# Nanobody swaps against a dinitrogenase iron-molybdenum cofactor biosynthesis domain-containing protein

Target, from Bacillota: MNIAVAADGQNLNSEVSEQFNSCNYLLIVNMNNSNIIAIKNGDDLSEEKLANEVINYDCEAIITGKLNSTAFEILTAACVTRYFGVGYSVETALNLMEQQLLKYIKNPEGTDKCEGHHHKH

Starting nanobody (both chains numbered sequentially): QVQLQQSGGGLVQAGGSLRLSCAASGRTSDIYGVGWFRQAPGKEREFVGGIAFLGNRKTYADSVRGRFTISRDDAKATVYLQMNSLKPEDTAVYYCATNTGLRFSLEESDMDIWGQGTQVTVSS

Folding the sequences together gives this model.
């Protein structure tokens, strides 16, 4: 079972990123064996490419800060659960998720005004 | 860079105990865990046990389960292998190892930083 975490650093004490698209790393954490893959958010990764990495690794959920409409749509369509984790370290956010204490990201921040999504810009 | 310095080990009679230490130095925040491996004369190196720091998850090979215990001292950046009820077949050089890149697992092939090795000899 894989969980994605948008983070400002590559280690477990790093903070969850305030914005998905500007995270420094996307951490893919296997909750069964604690294996970790850190995907560096380099100059050429777009918000769409980051969301697709979450899907490519078969993540059940993501822990992140703000999701824009594009990432929200991609992740929702793939049935990836979205948790808001700002204010916590990677490790603390994962523990809170397992205890069901993190809030869901239900709507993207921005101009979205239909079922959590607006296709027209 | 991360470096691993091992200590402990030595000669002990069967049934005895030893504690091995694996102290990390350098960029210790870059490691996600530590694996312990051993190599007996004429044999391939084998996994003994390991700790993933996420969730403090400990894993042991079947041959040592119940006799060996891994613990961690975060303040000293040190991982310990407590070996109890030692048997002659536990005689080996013991290594601690970690990986520091963009990937962590306890698989031997993923380990890129190794301690220098510590001899453990168990006499009958």
């Amino acid at each position: 079972m894989n969980i994605a975490v948008a983070a400002d650093g590559q280690n477990l004490n790093s903070e969850v990123s305030e914005q998905f698209n500007s995270c420094n790393y996307l951490l893919i954490v296997n909750m069964n064996n604690s294996n970790i893959i850190a995907i560096k958010n380099g100059d050429d990764l777009s918000e769409e490419k980051l969301a697709n990495e979450v899907i490519n690794y078969d993540c059940e959920a993501i822990i992140t800060g703000k999701l824009n409409s594009t990432a929200f749509e991609i992740l929702t369509a793939a049935c990836v659960t979205r948790y808001f984790g700002v204010g916590y370290s990677v490790e603390t956010a994962l523990n809170l998720m397992e205890q069901q204490l993190l809030k869901y990201i239900k709507n993207p921040e921005g101009t979205d005004k239909c079922e959590g999504h607006h296709h027209k810009h | 860079q991360v470096q691993l310095q091992q200590s402990g080990g030595g000669l002990v009679q069967a049934g005895g105990s030893l504690r091995l230490s694996c102290a990390a130095s350098g960029r210790t925040s870059d490691i996600y865990g530590v694996g312990w491996f051993r190599q007996a004369p004429g044999k391939e190196r084998e996994f003994v046990g390991g700790i993933a720091f996420l969730g403090n998850r400990k894993t042991y090979a079947d041959s040592v389960r119940g006799r060996f215990t891994i613990s961690r001292d975060d303040a000293k950046a040190t991982v310990y292998l407590q070996m109890n009820s030692l048997k002659p077949e536990d005689t080996a050089v013991y290594y601690c190892a970690t990986n520091t890149g963009l990937r962590f697992s306890l698989e031997e092939s993923d380990m890129d930083i190794w301690g220098q090795g510590t001899q453990v000899t168990v006499s009958s």

The structures and binding effects described here were computed, and would need experiments to confirm them.

## Y32->W / F104->L

As a result of Y32->W / F104->L, much predicted affinity was lost relative to the template, the best design so far and here the starting nanobody. Binder Y32, in CDR1, had hydrogen-bonded to the backbone of target Q10 and packed against target Q10, N11, L12 and I36. Binder F104, in CDR3, had paired its backbone with that of target I36. Tryptophan may have been too bulky beside the target loop, but the mutant had no reliable pose, and neither swap could be singled out.

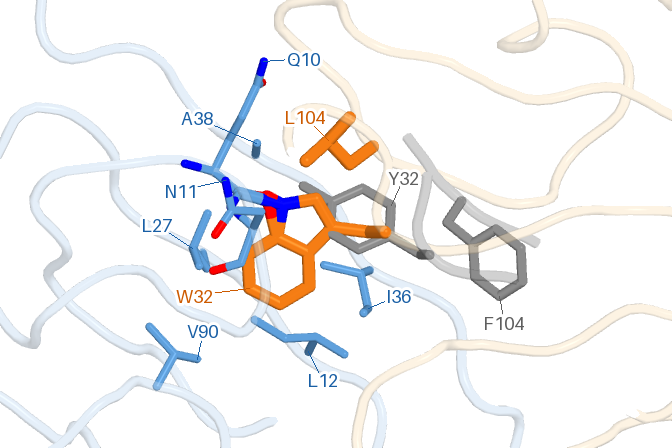
Y32->W / F104->L near target Q10, N11, L12 and I36, with old side chains gray, new ones orange and target residues blue. Each close-up shows one of several predicted models, with close polar atoms joined by dashes; the text follows the consensus of the predictions, so the two can differ.

## R57->H / G101->L / S105->T

The binder with R57->H / G101->L / S105->T was expected to bind far less avidly than the template. Its CDR2 residue R57 had hydrogen-bonded to target S34 and to the backbone of target M31 and N32, whereas G101 and S105 only grazed the target. Histidine lacks arginine's reach, a plausible cause, although the three swaps were not separated and no dependable complex emerged.

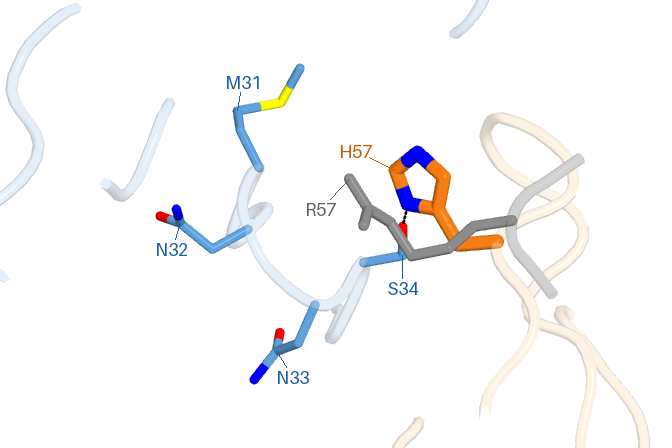
R57->H beside target M31, N32, N33 and S34.

## S105->Q

Consider S105->Q, which sharply worsened predicted binding. Binder S105, in CDR3, had only brushed target N35, yet this swap alone left the placement of the nanobody uncertain. So faint a contact did not explain the loss, though a long side chain might have fitted poorly against the target strand.

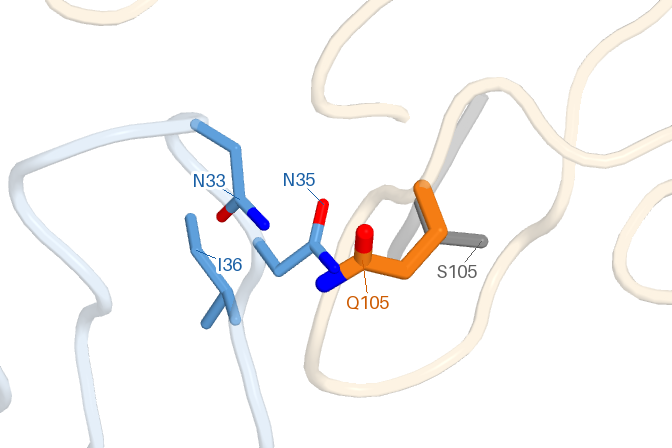
S105->Q, overlaid on the template's pose, near target N33, N35 and I36.

## S29->F / Y32->L / L102->V

The S29->F / Y32->L / L102->V substitutions greatly reduced predicted affinity. Binder S29 had lain at the fringe near target N11, while binder L102 had rested on target A38 and paired with its backbone. Leucine at binder position 32 could not supply tyrosine's side-chain hydrogen bond, and valine at 102 offered less reach. Without a trustworthy pose, these remained possible causes only.

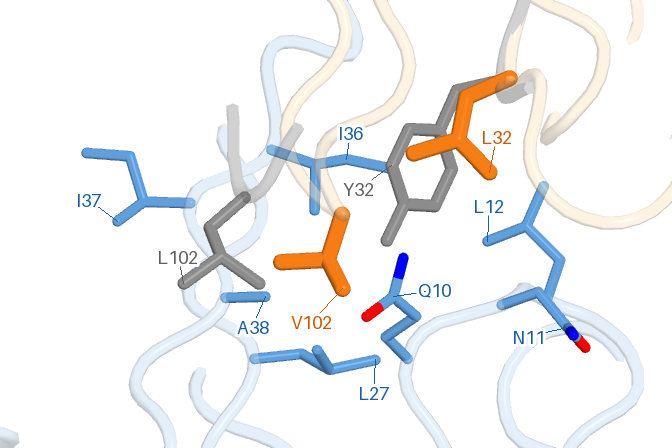
Y32->L / L102->V, overlaid on the template's pose, near target Q10, L12, I36 and A38.

## Y32->A / F104->G / L106->A

Swapped into the template, Y32->A / F104->G / L106->A severely impaired modelled binding. Three large binder side chains were cut back together: one against the target's Q10 loop, one at the backbone pairing with target I36, and one just reaching target N35. Glycine can still form backbone hydrogen bonds, but its flexibility may have loosened CDR3. No convincing arrangement was found.

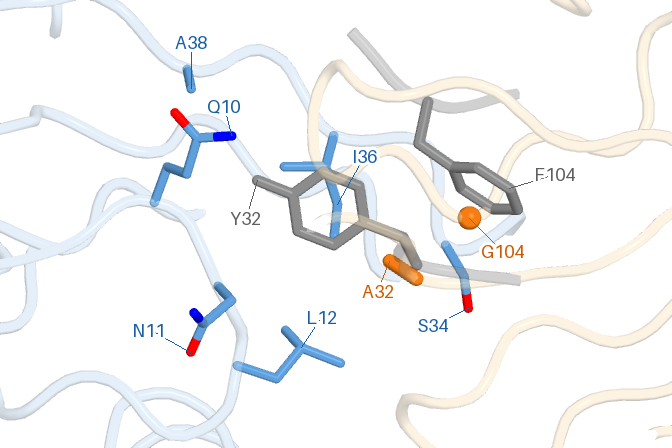
Y32->A / F104->G, overlaid on the template's pose, near target Q10, L12 and I36.

## D30->L / Y32->Q / R57->N

Mutant D30->L / Y32->Q / R57->N showed greatly diminished binding in the prediction. Binder D30 had scarcely met target N11, but Y32 and R57 had each hydrogen-bonded to a target loop. Their amide replacements were polar but shorter, and perhaps missed those partners. The complex was too uncertain to tell which swap mattered.

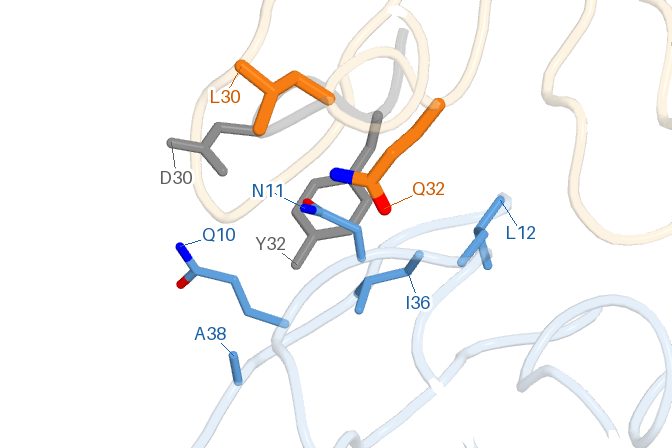
D30->L / Y32->Q near target Q10, N11, L12 and I36.

## S29->I

As a result of S29->I, predicted affinity fell steeply. Binder S29 had made only a glancing contact with target N11, and the mutant could not be placed reliably. The contacts gave no explanation. Isoleucine branches close to the backbone, so it may have disturbed the shape of CDR1.

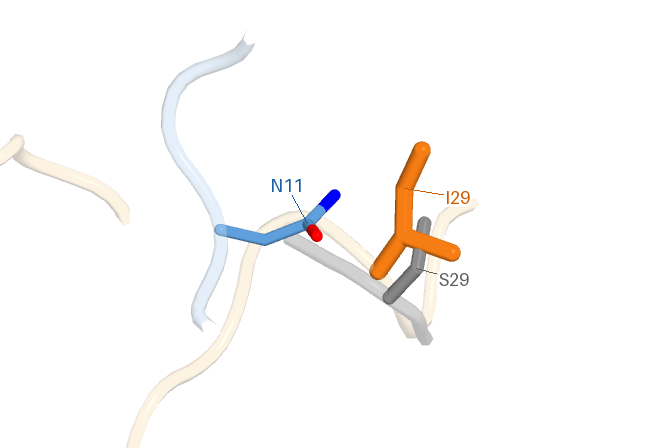
S29->I, overlaid on the template's pose, beside target N11.

## L54->F / G55->R / F104->H

The binder with L54->F / G55->R / F104->H was expected to bind more avidly, and it became the template. In CDR2, binder L54 had packed against target L12, E91 and L94. F54 kept these contacts and the backbone hydrogen bond to target S34, while extending its packing to target V29, M31 and S34. The larger ring apparently covered this mostly hydrophobic patch more fully.

Binder G55 had hardly reached target E91, whereas R55 formed a salt bridge with target E98 on the helix and hydrogen-bonded to the backbone of target M31. Binder H104 retained the backbone pairing with target I36 and also packed against it. Each swap added contacts, so the gain could be credited only to the set.

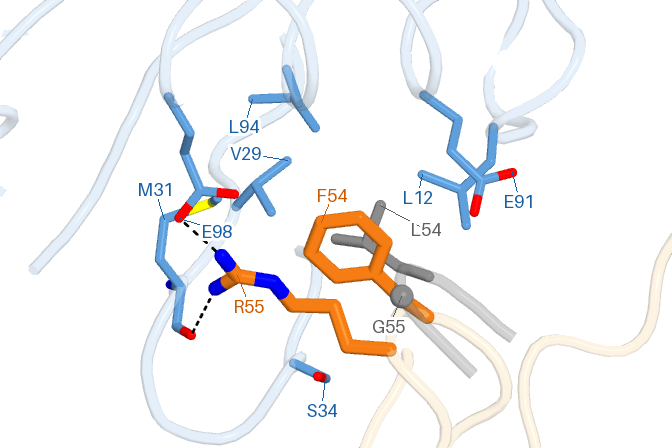
L54->F / G55->R among target L12, V29, M31, L94 and E98.

## Y32->V / F54->N / H104->T

Consider Y32->V / F54->N / H104->T, which made predicted binding far worse. In the new template, binder Y32 and H104 both leaned on target I36, and F54 covered the hydrophobic patch. All three replacements were smaller, and no credible pose remained. Polar asparagine seemed a poor match for target L12, V29 and L94, though it was not tested alone.

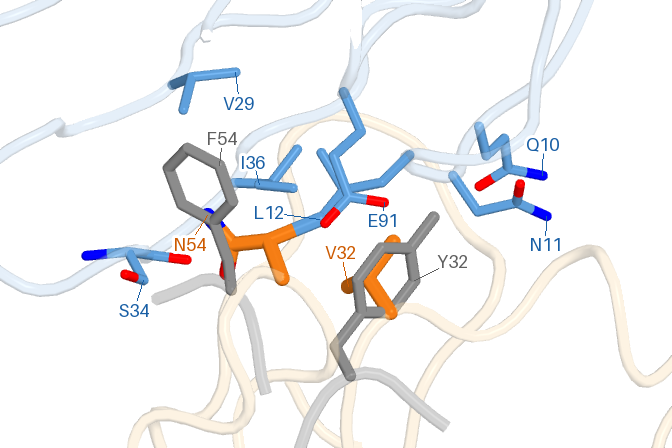
F54->N / Y32->V near target L12, V29, I36 and E91.

## Y32->N

The Y32->N substitution enhanced predicted affinity and was carried forward. By this stage binder Y32 had lost its original hydrogen bond and packed only against target I36. Asparagine kept that packing, added target N11 and restored a hydrogen bond to the backbone of target Q10. Binder H104 also gained a hydrogen bond to target Q10.

A compact amide seemed to suit the exposed backbone of this loop. Every earlier replacement of Y32 had been accompanied by other swaps, so those losses had never shown that tyrosine was essential.

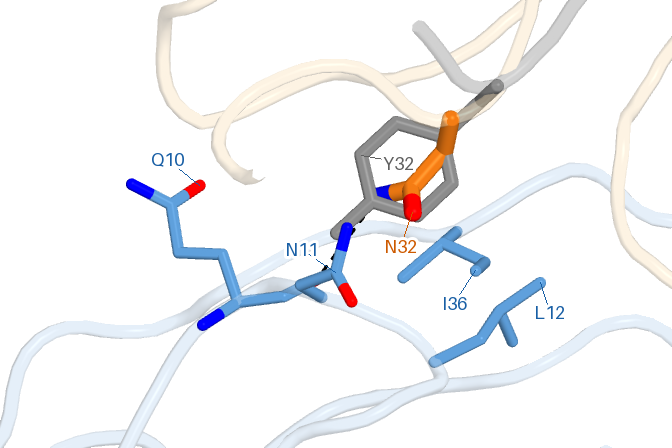
Y32->N beside target Q10, N11, L12 and I36.

## S29->L

Swapped into the template, S29->L did not appreciably alter predicted binding, and serine was retained. Binder position 29 now hydrogen-bonded to target N11 through its backbone, which leucine did equally well. Elsewhere, binder R57 gained packing against target N32 without evident benefit. The contrast with isoleucine might have reflected either side-chain shape or the changed template.

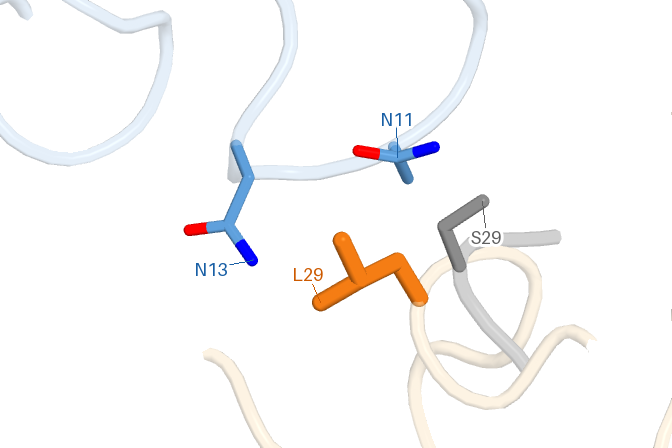
S29->L near target N11 and N13.

## R55->K / T100->V

Mutant R55->K / T100->V had enhanced binding in the model and became the template. Binder K55 preserved the salt bridge with target E98, suggesting that either positive side chain could serve there. In CDR3, binder V100 only skimmed target Q10, as threonine had. The clearest difference lay at binder R57, which regained hydrogen bonds to target S34 and the backbone of target M31. Lysine may have left its neighbor more room, but valine could also have contributed.

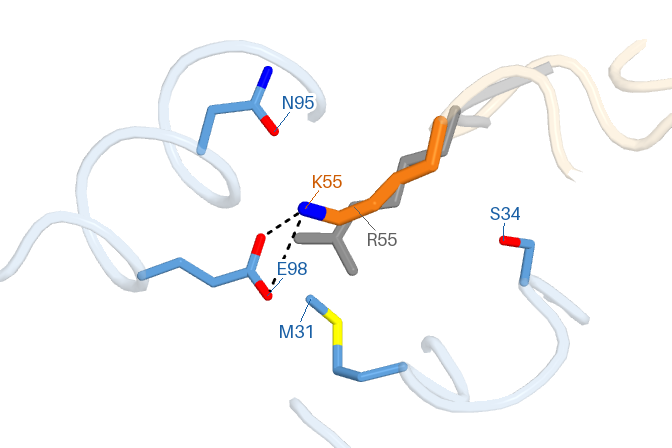
R55->K near target M31, S34, N95 and E98.

## V100->I

As a result of V100->I, predicted affinity was essentially neither gained nor lost. Both binder side chains made only marginal contact with target Q10, so the extra carbon apparently found nothing useful to pack against. Valine stayed in the template.

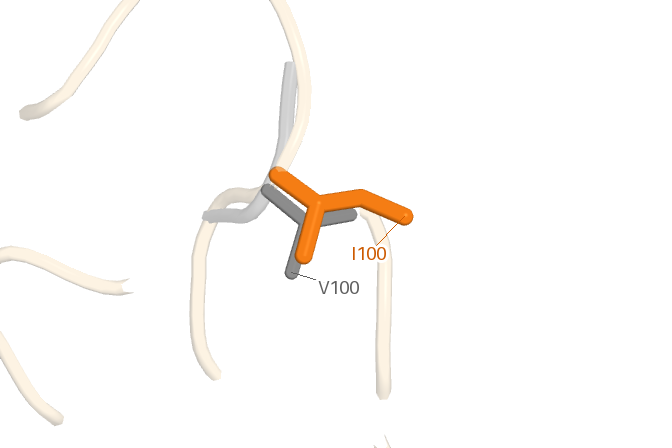
V100->I, with no target residue close enough to be drawn.

## R103->S

The binder with R103->S was expected to bind less avidly, and arginine was kept. Its CDR3 residue R103 had lightly touched target I36 and I37, whereas serine reached only I36. That small difference hardly accounted for the loss. Arginine's long chain may have helped to cover the strand or to support the binder's own loop.

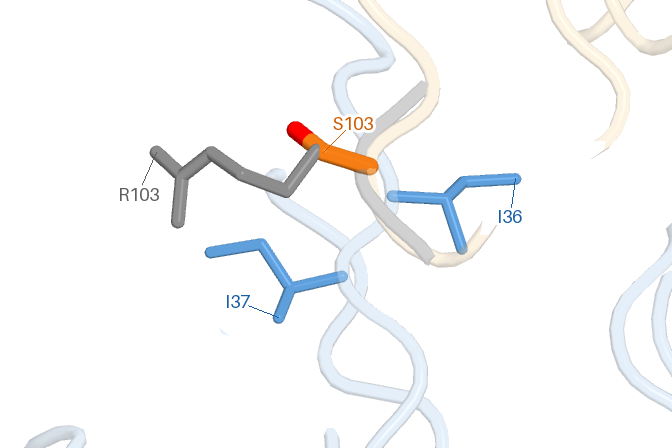
R103->S beside target I36 and I37.

## D30->N

Consider D30->N, which left predicted binding about where it was. Aspartate and asparagine at this CDR1 position both sat at the very edge of target N11, suggesting that the binder's negative charge mattered little there. The template was unchanged.

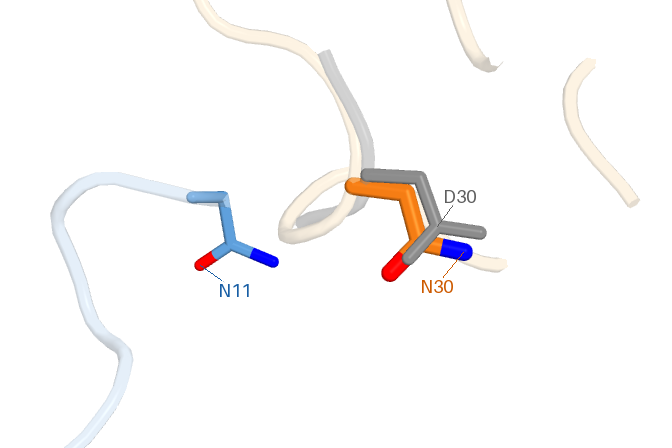
D30->N beside target N11.

## S105->T

The S105->T substitution enhanced computed affinity and entered the template. Binder S105 now packed against target N35, and threonine did likewise, so no new partner explained the gain. Threonine favors extended backbones and may have steadied CDR3 along the target strand, while remaining much shorter than the glutamine tried earlier. The same swap had appeared in a poorly performing mutant with R57->H / G101->L, showing how a combination can conceal a potentially useful change.

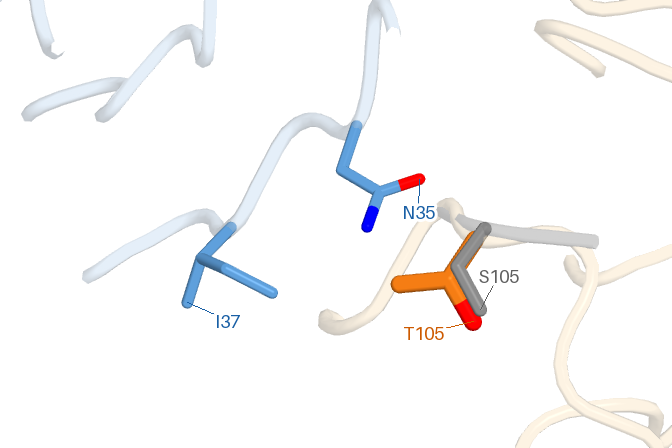
S105->T near target N35 and I37.

## S29->R

Swapped into the template, S29->R made little difference to predicted binding and was not kept. Binder R29 maintained the backbone hydrogen bond to target N11 and added packing against target N13. As with leucine, the backbone seemed to provide the useful contact.

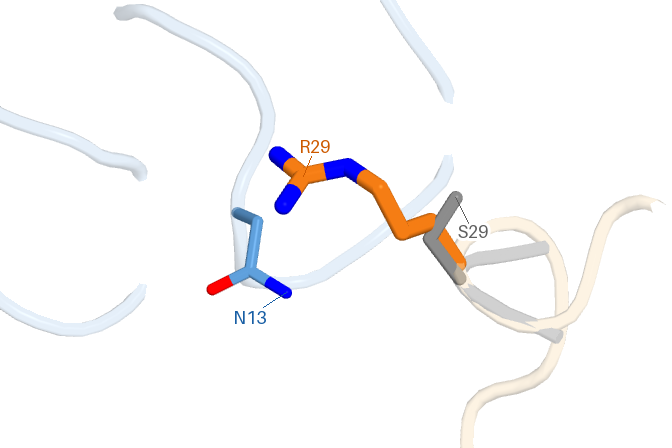
S29->R beside target N13.

## The best design and what the target favored

The best design carried Y32->N / L54->F / G55->K / T100->V / F104->H / S105->T. It was predicted to bind far better than the starting nanobody, with a confidently modelled interface.

Its sequence: QVQLQQSGGGLVQAGGSLRLSCAASGRTSDINGVGWFRQAPGKEREFVGGIAFFKNRKTYADSVRGRFTISRDDAKATVYLQMNSLKPEDTAVYYCATNVGLRHTLEESDMDIWGQGTQVTVSS

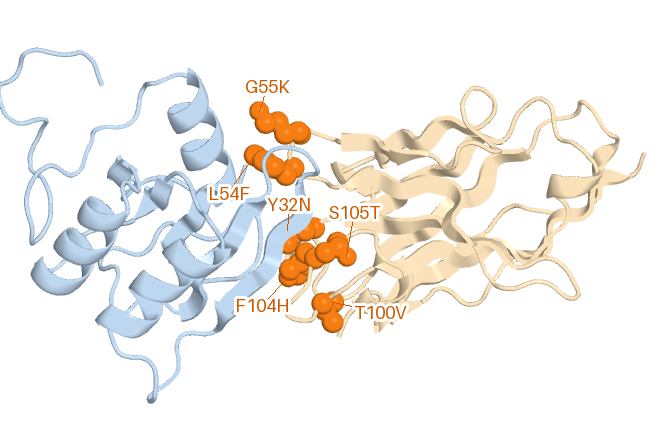
The whole final complex, with the target pale blue, the binder pale orange and side chains that differ from the start as orange spheres.

The predictions favored a CDR2 with a large hydrophobic side chain, F54, on target L12, V29, M31 and L94, and a positive one, K55, facing target E98. Beside them, the long hydrogen-bond donor R57 engaged the target from M31 to S34. In CDR1, the small amide of binder N32 bonded to the backbone of target Q10 and L12.

Along the target strand, the models favored backbone pairing of binder L102 with target A38 and of binder H104 with target I36. Leucine also packed on target Y25, and histidine hydrogen-bonded to target Q10. A long R103 lay against target I37, and a short, branched T105 against target N35.

Extra bulk at binder positions 29 and 100, or removing the charge at 30, brought no predicted gain. The single swaps to avoid, in the templates tested, were isoleucine at 29, serine at 103 and glutamine at 105. The predictions also disfavored every combination that shortened binder R57 or made position 54 polar, although neither change was tested alone.